Scientist: This site on a YCII-related domain-containing protein from Spirosoma mixes exposed hydrophobic side chains with acidic and basic ones. How does a small helical binder cover the greasy parts while satisfying the charges beside them?

The target sequence is MQYVVHAYDHTDADALDRRMATRPAHLDYVRELKAKGQFVLGGALLDPVGQMIGSMLLLDLETEEQLADYLKSDPYIVQGVWDKVDVKPFRRADV

The 65-residue starting binder is NIYNSPEFQHRIRRSRRHLIPELRRIARRENGGRPDAAVDDAVREAVEALSPREVIAAFARYFPL

Here is the predicted structure of the unmutated complex.
Amino acid sequence: MQYVVHAYDHTDADALDRRMATRPAHLDYVRELKAKGQFVLGGALLDPVGQMIGSMLLLDLETEEQLADYLKSDPYIVQGVWDKVDVKPFRRADV
Amino acid sequence: NIYNSPEFQHRIRRSRRHLIPELRRIARRENGGRPDAAVDDAVREAVEALSPREVIAAFARYFPL
Repeated sequence: MQYVVHAYDHTDADALDRRMATRPAHLDYVRELKAKGQFVLGGALLDPVGQMIGSMLLLDLETEEQLADYLKSDPYIVQGVWDKVDVKPFRRADV
Repeated sequence: NIYNSPEFQHRIRRSRRHLIPELRRIARRENGGRPDAAVDDAVREAVEALSPREVIAAFARYFPL
């Protein structure tokens, strides 16, 4: 099952520094997901002037347990980089 | 005016502070991994000369995840 993740950063004065301090661990974690075939794509969510306000990830997971493990494990979740995380089951269009 | 808000100006300053080390790391990698003070200064000067719009675009390019 694919899942689309829309995650939004905190907006406090230290939010960007917290993301950047955590980013090496997040990239390592995403590389682990990719090695297992569990990461399809991802990128920055932007505001109208192009500033990064969050992240989008598309995951491919075999079980709801793997989704629960993701939600407990992503360094951006664990370290409080993301304030809000929305997850939806997702089906890609063939166009 | 969002460009004049203290919050926006703060975010741009923090973005420059993260861009400088990343661009220095890239430049050093192209120079056999060794620091070069003239290159390091040129990187800082280039990032400090960017407009806020250019900082935003560069940040999204180098840190998209």

Colleague: Single mutations let us explore that. Every structure here is predicted, and each verdict on binding is computed from the modelled interface, not measured.

Scientist: Start with H18Q, in the binder's first helix. The histidine rests against target L16 and M20 and hydrogen-bonds to D17.

Colleague: Predicted binding is reduced. Glutamine keeps only the M20 contact. The ring probably suits this spot because it offers both a flat face for packing and a polar edge for the aspartate.

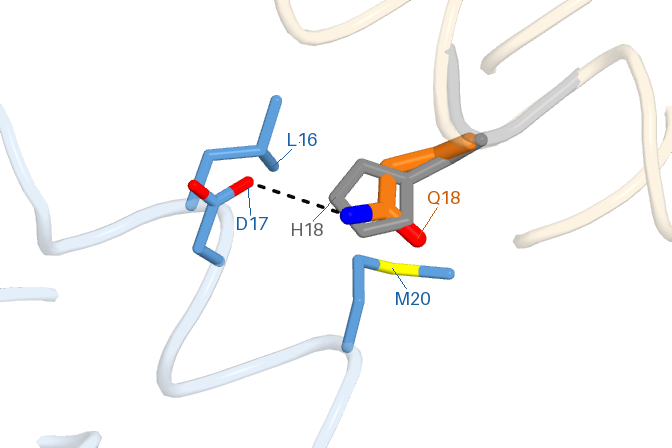
H18Q beside target L16, D17 and M20, with the old side chain gray, the new one orange and target residues blue. Only one of the repeated predictions is pictured each time, with dashes for its possible hydrogen bonds; the description keeps to bonds found in a majority of the models.

Scientist: What about F63S? That phenylalanine, in the binder's C-terminal tail, lies against target M20 and R23.

Colleague: It scores below the starting design. Serine only grazes those residues and target M52, and is likely too small to cover the methionine and the arginine's hydrocarbon stem.

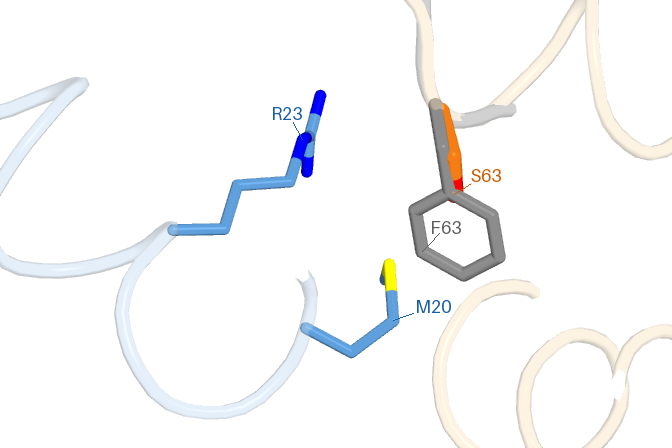
F63S with target M20 and R23.

Scientist: And F63N, replacing the same ring with an amide?

Colleague: The modelled interface deteriorates. Asparagine reaches target M20 but no longer packs against R23, and binder I56 loses target V49. A short polar group seems a poor cover for this patch.

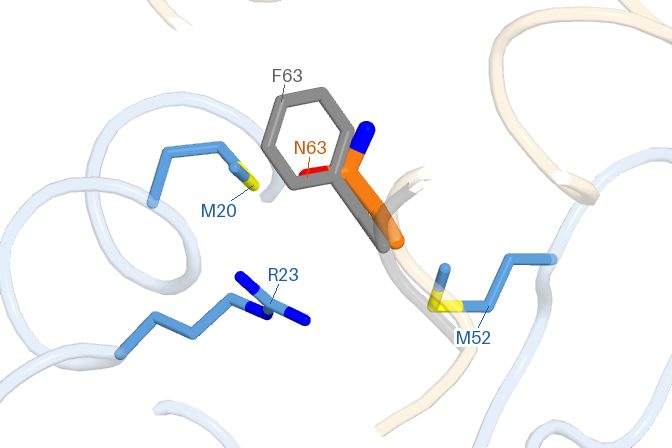
F63N with target M20, R23 and M52.

Scientist: Next is H10F, in the first helix. The histidine touches target A13 and hydrogen-bonds to its backbone.

Colleague: Predicted binding is essentially unchanged, so the starting design stays. Phenylalanine still sits against A13 without the hydrogen bond, which suggests that the bond is dispensable or that the greasier ring compensates.

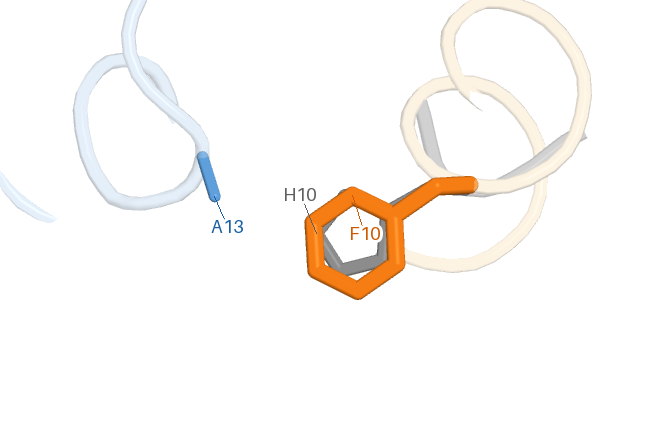
H10F with target A13.

Scientist: One turn along, binder R14 lies against target D17 and forms salt bridges with it and target D14. What does R14K do?

Colleague: It scores about level with the start and is not kept. Lysine preserves those interactions and adds a hydrogen bond to the backbone of target A13. Either long, positive side chain appears to suit these acids.

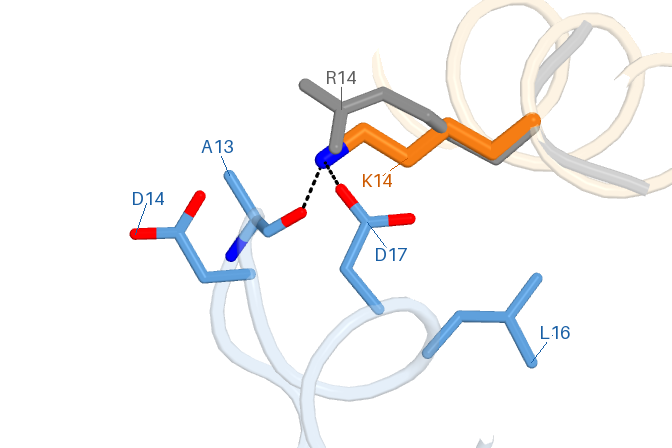
R14K with target A13, D14, L16 and D17.

Scientist: Back to the ring on target M20 and R23, this time with F63M.

Colleague: There is little change in predicted binding, and phenylalanine stays. Methionine packs against both residues, presumably because it is long, flexible and nonpolar. Nearby, the backbone of binder L65 trades its hydrogen bond with target R23 for one with R19.

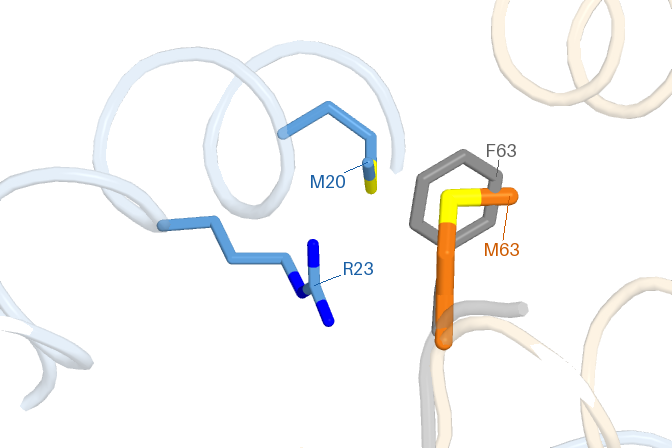
F63M with target M20 and R23.

Scientist: Binder A60, in the third helix, only brushes target G50. How does A60K fare?

Colleague: About the same as the start, so it is left out. Lysine reaches target L46, while binder L65 gains contacts with target H26 and G43 but loses a hydrogen bond to Y76. The gains and the loss may cancel.

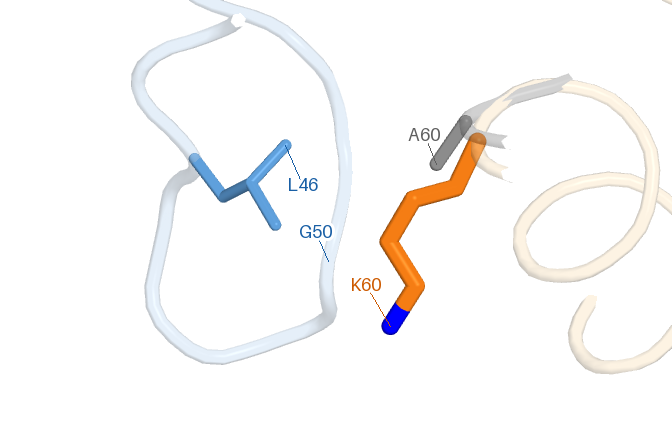
A60K with target L46 and G50.

Scientist: Now S15W. This first-helix serine makes only glancing contact with target L16.

Colleague: That is expected to be a weaker binder. Tryptophan packs against target L16 and Q51, but binder H10 loses its hold on target A13, and binder R11 stops packing on L16. The bulky ring probably displaces its neighbours, so the added surface has a cost.

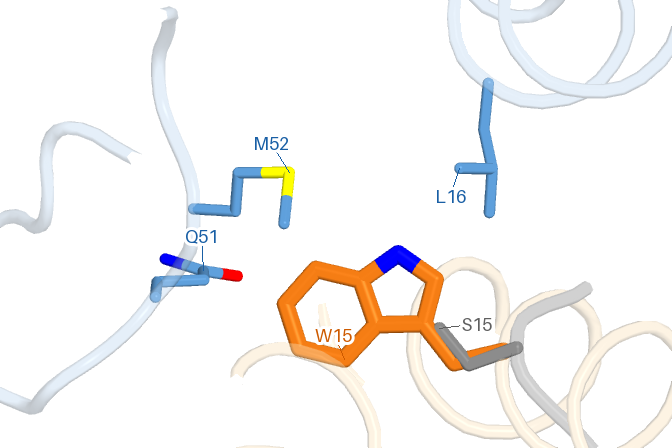
S15W with target L16, Q51 and M52.

Scientist: Then R24Q, further along the first helix, where the arginine has no consistent contact with the target.

Colleague: Predicted binding is improved, and this becomes the best design so far. Glutamine has no consistent contact either. Binder L65 gains target L57, while binder H18 and I56 lose their packing on target L16 and V49, respectively. Those shifts don't explain the gain. Removing a charge from an arginine-rich helix might ease internal repulsion, but that is conjecture.

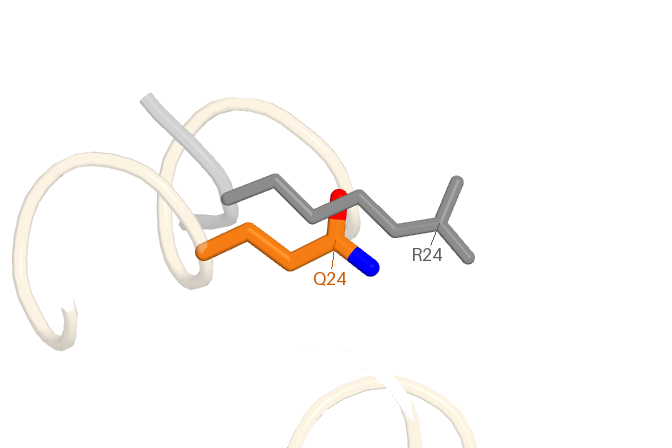
R24Q, with no target residue close enough to be drawn.

Scientist: With R24Q carried forward, the next step is R14Y. In this design, the arginine packs against target D17 and forms a salt bridge with it.

Colleague: The modelled interface deteriorates sharply. Tyrosine lies against target L16 and D17, but the salt bridge is gone, as is the hydrogen bond from binder H18 to D17. Since lysine is tolerated here, the positive charge is probably what matters.

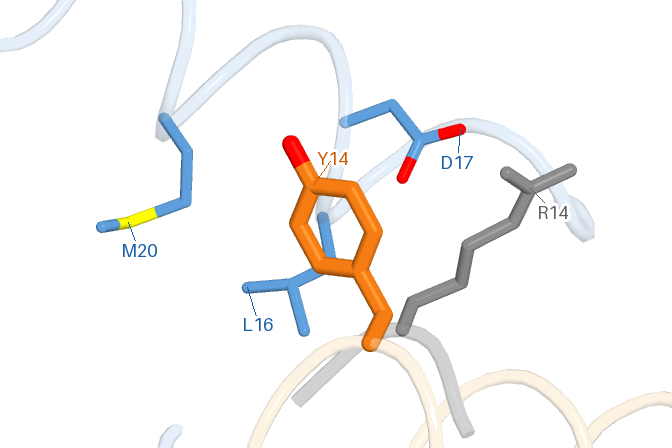
R14Y with target L16, D17 and M20.

Scientist: What of F63Y, which adds a hydroxyl to the ring facing target M20 and R23?

Colleague: It scores below the best design so far. Tyrosine keeps both contacts, so local packing doesn't account for the drop. Among other shifts, binder F59 loses target M52 and binder L65 loses target V30. The hydroxyl may be awkward to accommodate in this largely nonpolar spot.

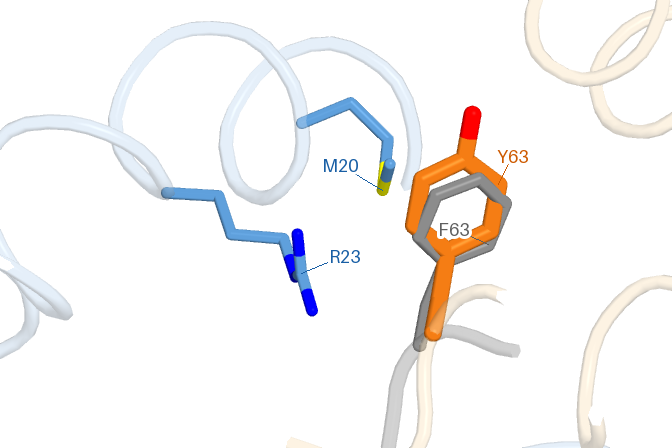
F63Y with target M20 and R23.

Scientist: Binder R11, in the first helix, lies along target L16 and Q51 and hydrogen-bonds to the backbone of M52. What happens with R11E?

Colleague: Predicted binding is greatly reduced. Glutamate hardly reaches L16 or Q51, and the hydrogen bond disappears. It is shorter than arginine and cannot donate to a backbone carbonyl, and its negative charge may also be unwelcome near the target's aspartates.

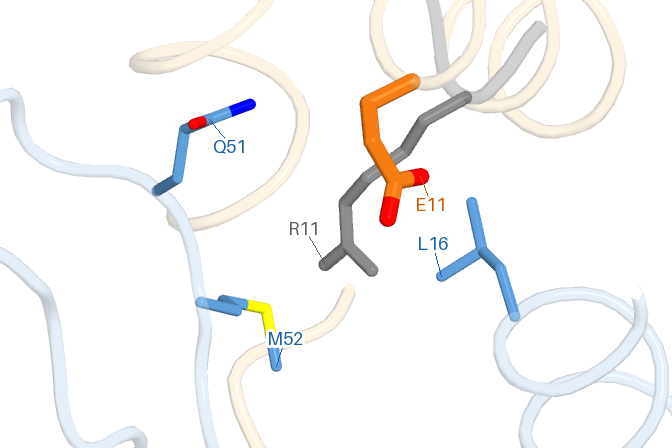
R11E with target L16, Q51 and M52.

Scientist: How does F63N behave alongside R24Q? The phenylalanine still covers target M20 and R23 in that design.

Colleague: It falls far below the best design so far. Asparagine now merely skims target M20, R23 and M52, and binder L65 loses target L57. Both backgrounds point to a need for a substantial nonpolar side chain here.

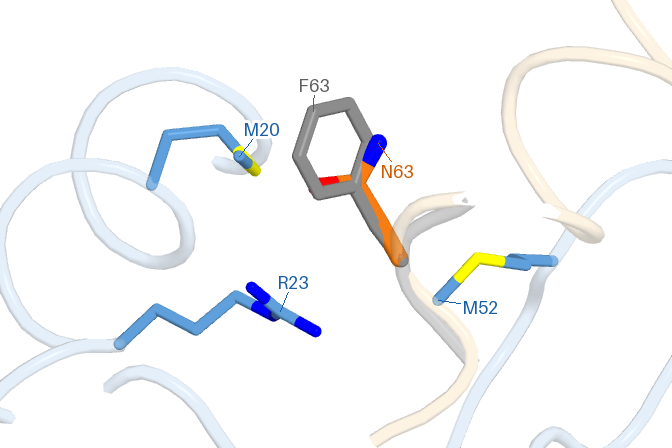
F63N in the R24Q background, with target M20, R23 and M52.

Scientist: Consider D41A, in the binder's second helix. The aspartate makes no lasting contact with the target.

Colleague: Predicted binding stays much as it is, and the mutation is not adopted. Alanine is likewise away from the interface, which probably explains the indifference. A new contact between binder I2 and target V49 brings no evident benefit.

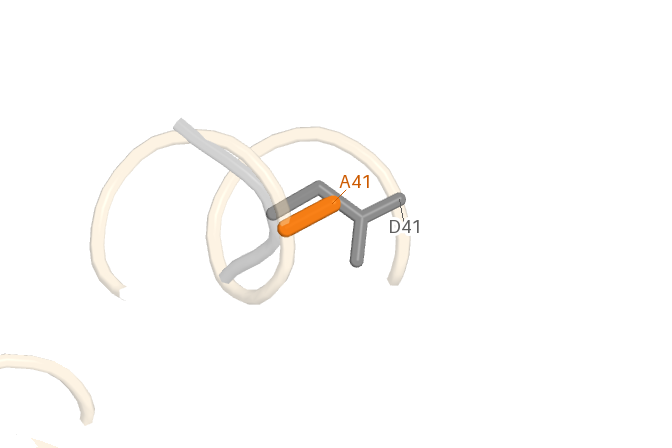
D41A, with no target residue near enough to be drawn.

Scientist: Now L65F, at the binder's C-terminus. The leucine packs against target L27, V30 and L57, and its backbone hydrogen-bonds to target R23 and Y76.

Colleague: The modelled interface improves, making R24Q+L65F the best design so far. Phenylalanine keeps L27 and the bond to R23, and lies against target G43, giving up the other contacts. Binder I56 regains target V49, binder R14 regains its salt bridge to target D14, and binder P64 loses a backbone hydrogen bond to target A44. A flat ring may fit well over the strand surface that glycine leaves open, though the shifts elsewhere could contribute.

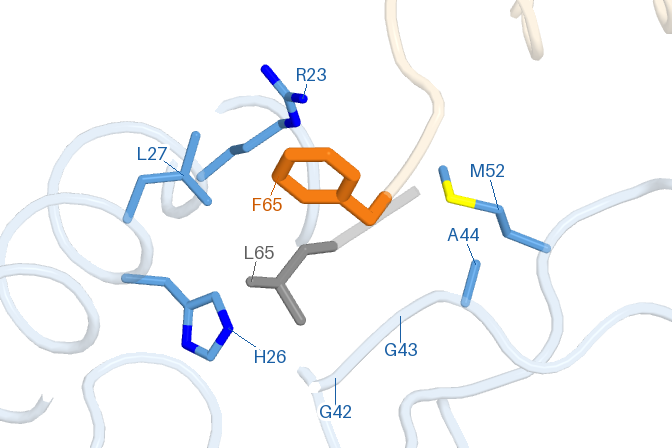
L65F with target R23, H26, L27, G42, G43, A44 and M52.

Scientist: On that design, take P64N. The tail proline only lightly touches target R23, A44 and M52.

Colleague: This is expected to be a much weaker binder. Yet asparagine restores the backbone hydrogen bond to A44, and binder F65 gains target H26, V30 and F39, so the contacts don't explain it. Proline may earn its place by stiffening the tail between the two phenylalanines.

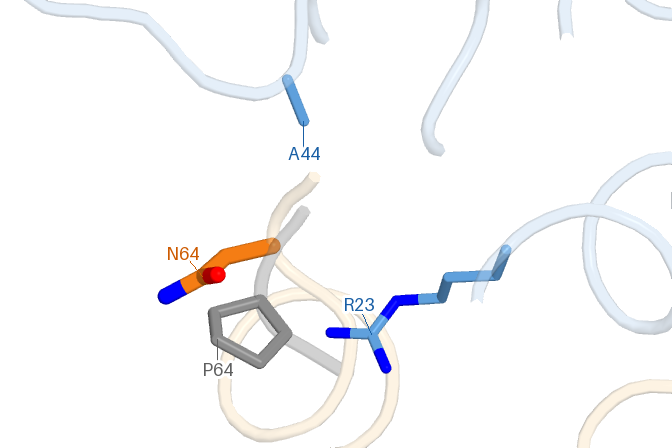
P64N with target R23 and A44.

Scientist: And A60N? In the current design, that third-helix alanine has no regular target contact.

Colleague: Predicted binding is reduced. Asparagine hydrogen-bonds to the backbone of target G50, but binder F59 loses target M52. Lysine's earlier tolerance argues against simple crowding. Asparagine is less suited to helices than alanine or lysine, and may unsettle the neighbouring packing.

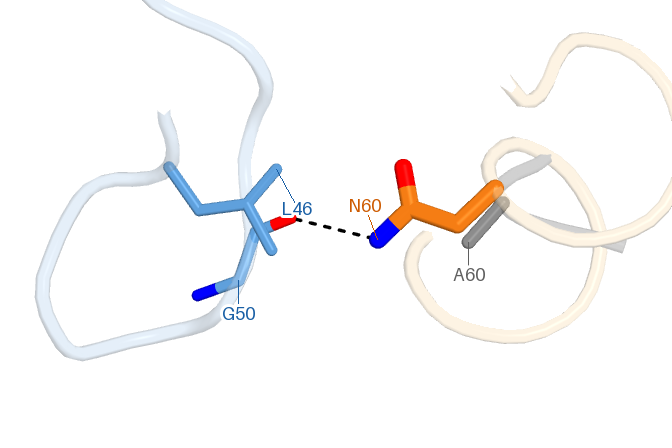
A60N with target L46 and G50.

Scientist: What about F63L, putting a branched hydrocarbon in place of the ring on target M20 and R23?

Colleague: It scores below the best design so far. Leucine makes only marginal contact with target M20, R23 and M52, and the backbone hydrogen bond to R23 moves from binder F65 to P64. Being hydrophobic is apparently not enough, as leucine seems to lack the reach of phenylalanine or methionine.

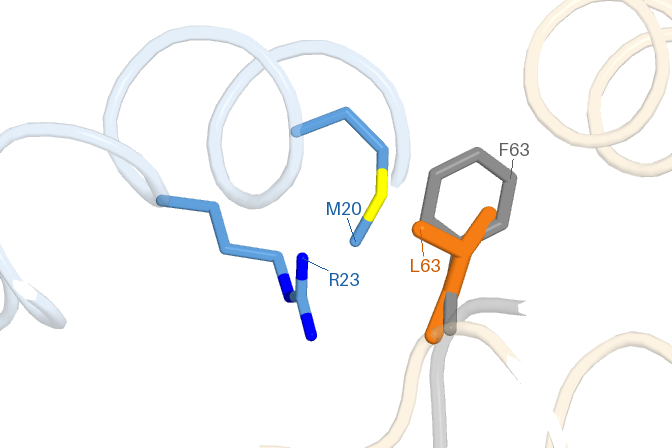
F63L with target M20 and R23.

Scientist: Then I12Q, in the first helix, where the isoleucine just grazes target Q51.

Colleague: The modelled interface deteriorates. Glutamine makes no persistent target contact, and the tail rearranges, with binder F65 leaving target L27 for H26 and V30. So slight a local loss explains little. Isoleucine might help hold the binder's own helices together.

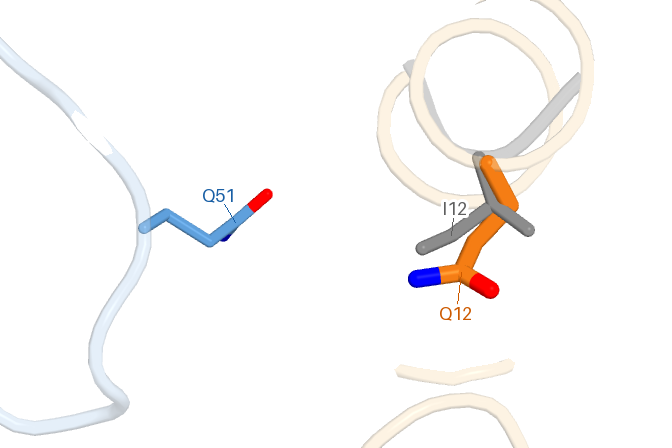
I12Q with target Q51.

Scientist: Which design comes out best overall?

Colleague: R24Q+L65F, which scores far above the start and has a confidently predicted interface.

Its sequence is NIYNSPEFQHRIRRSRRHLIPELQRIARRENGGRPDAAVDDAVREAVEALSPREVIAAFARYFPF

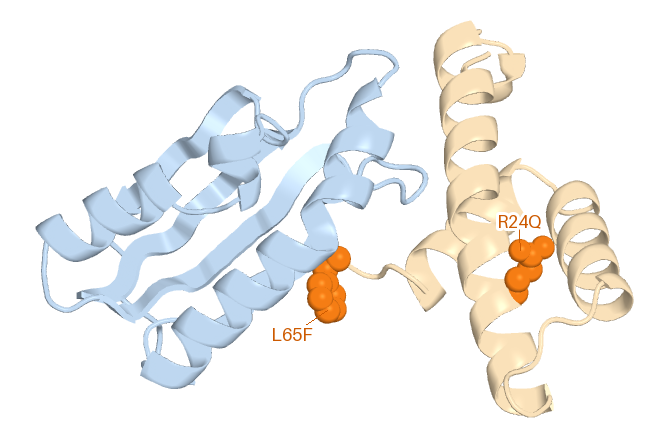
The whole final complex, with the target pale blue, the binder pale orange and the side chains that differ from the start as orange spheres.

Scientist: So what does this target want from a binder?

Colleague: Along the first helix, the predictions favor arginine at binder position 11, reaching the backbone of target M52, and a positive side chain at 14, facing target D14 and D17. They favor histidine at 18 to span target L16, D17 and M20, while position 10 accepts histidine or phenylalanine. Away from the interface, glutamine is preferred to arginine at 24, for unclear reasons.

On the hydrophobic side, binder I56 covers target V49, G50 and Q51, and binder F59 covers target L16, M20 and M52, though neither is tested by mutation. In the tail, the predictions favor a long nonpolar side chain at 63, either phenylalanine or methionine, followed by proline at 64 and a phenylalanine at 65 lying against target L27 and G43.

They argue against an acid at binder position 11, an uncharged ring at 14, and short or polar replacements at 63. Tryptophan at 15, glutamine at 12 or 18, and asparagine at 60 or 64 are also disfavored. Several of these add a contact or hydrogen bond and still lower predicted binding, so a new interaction has to be weighed against what it disturbs.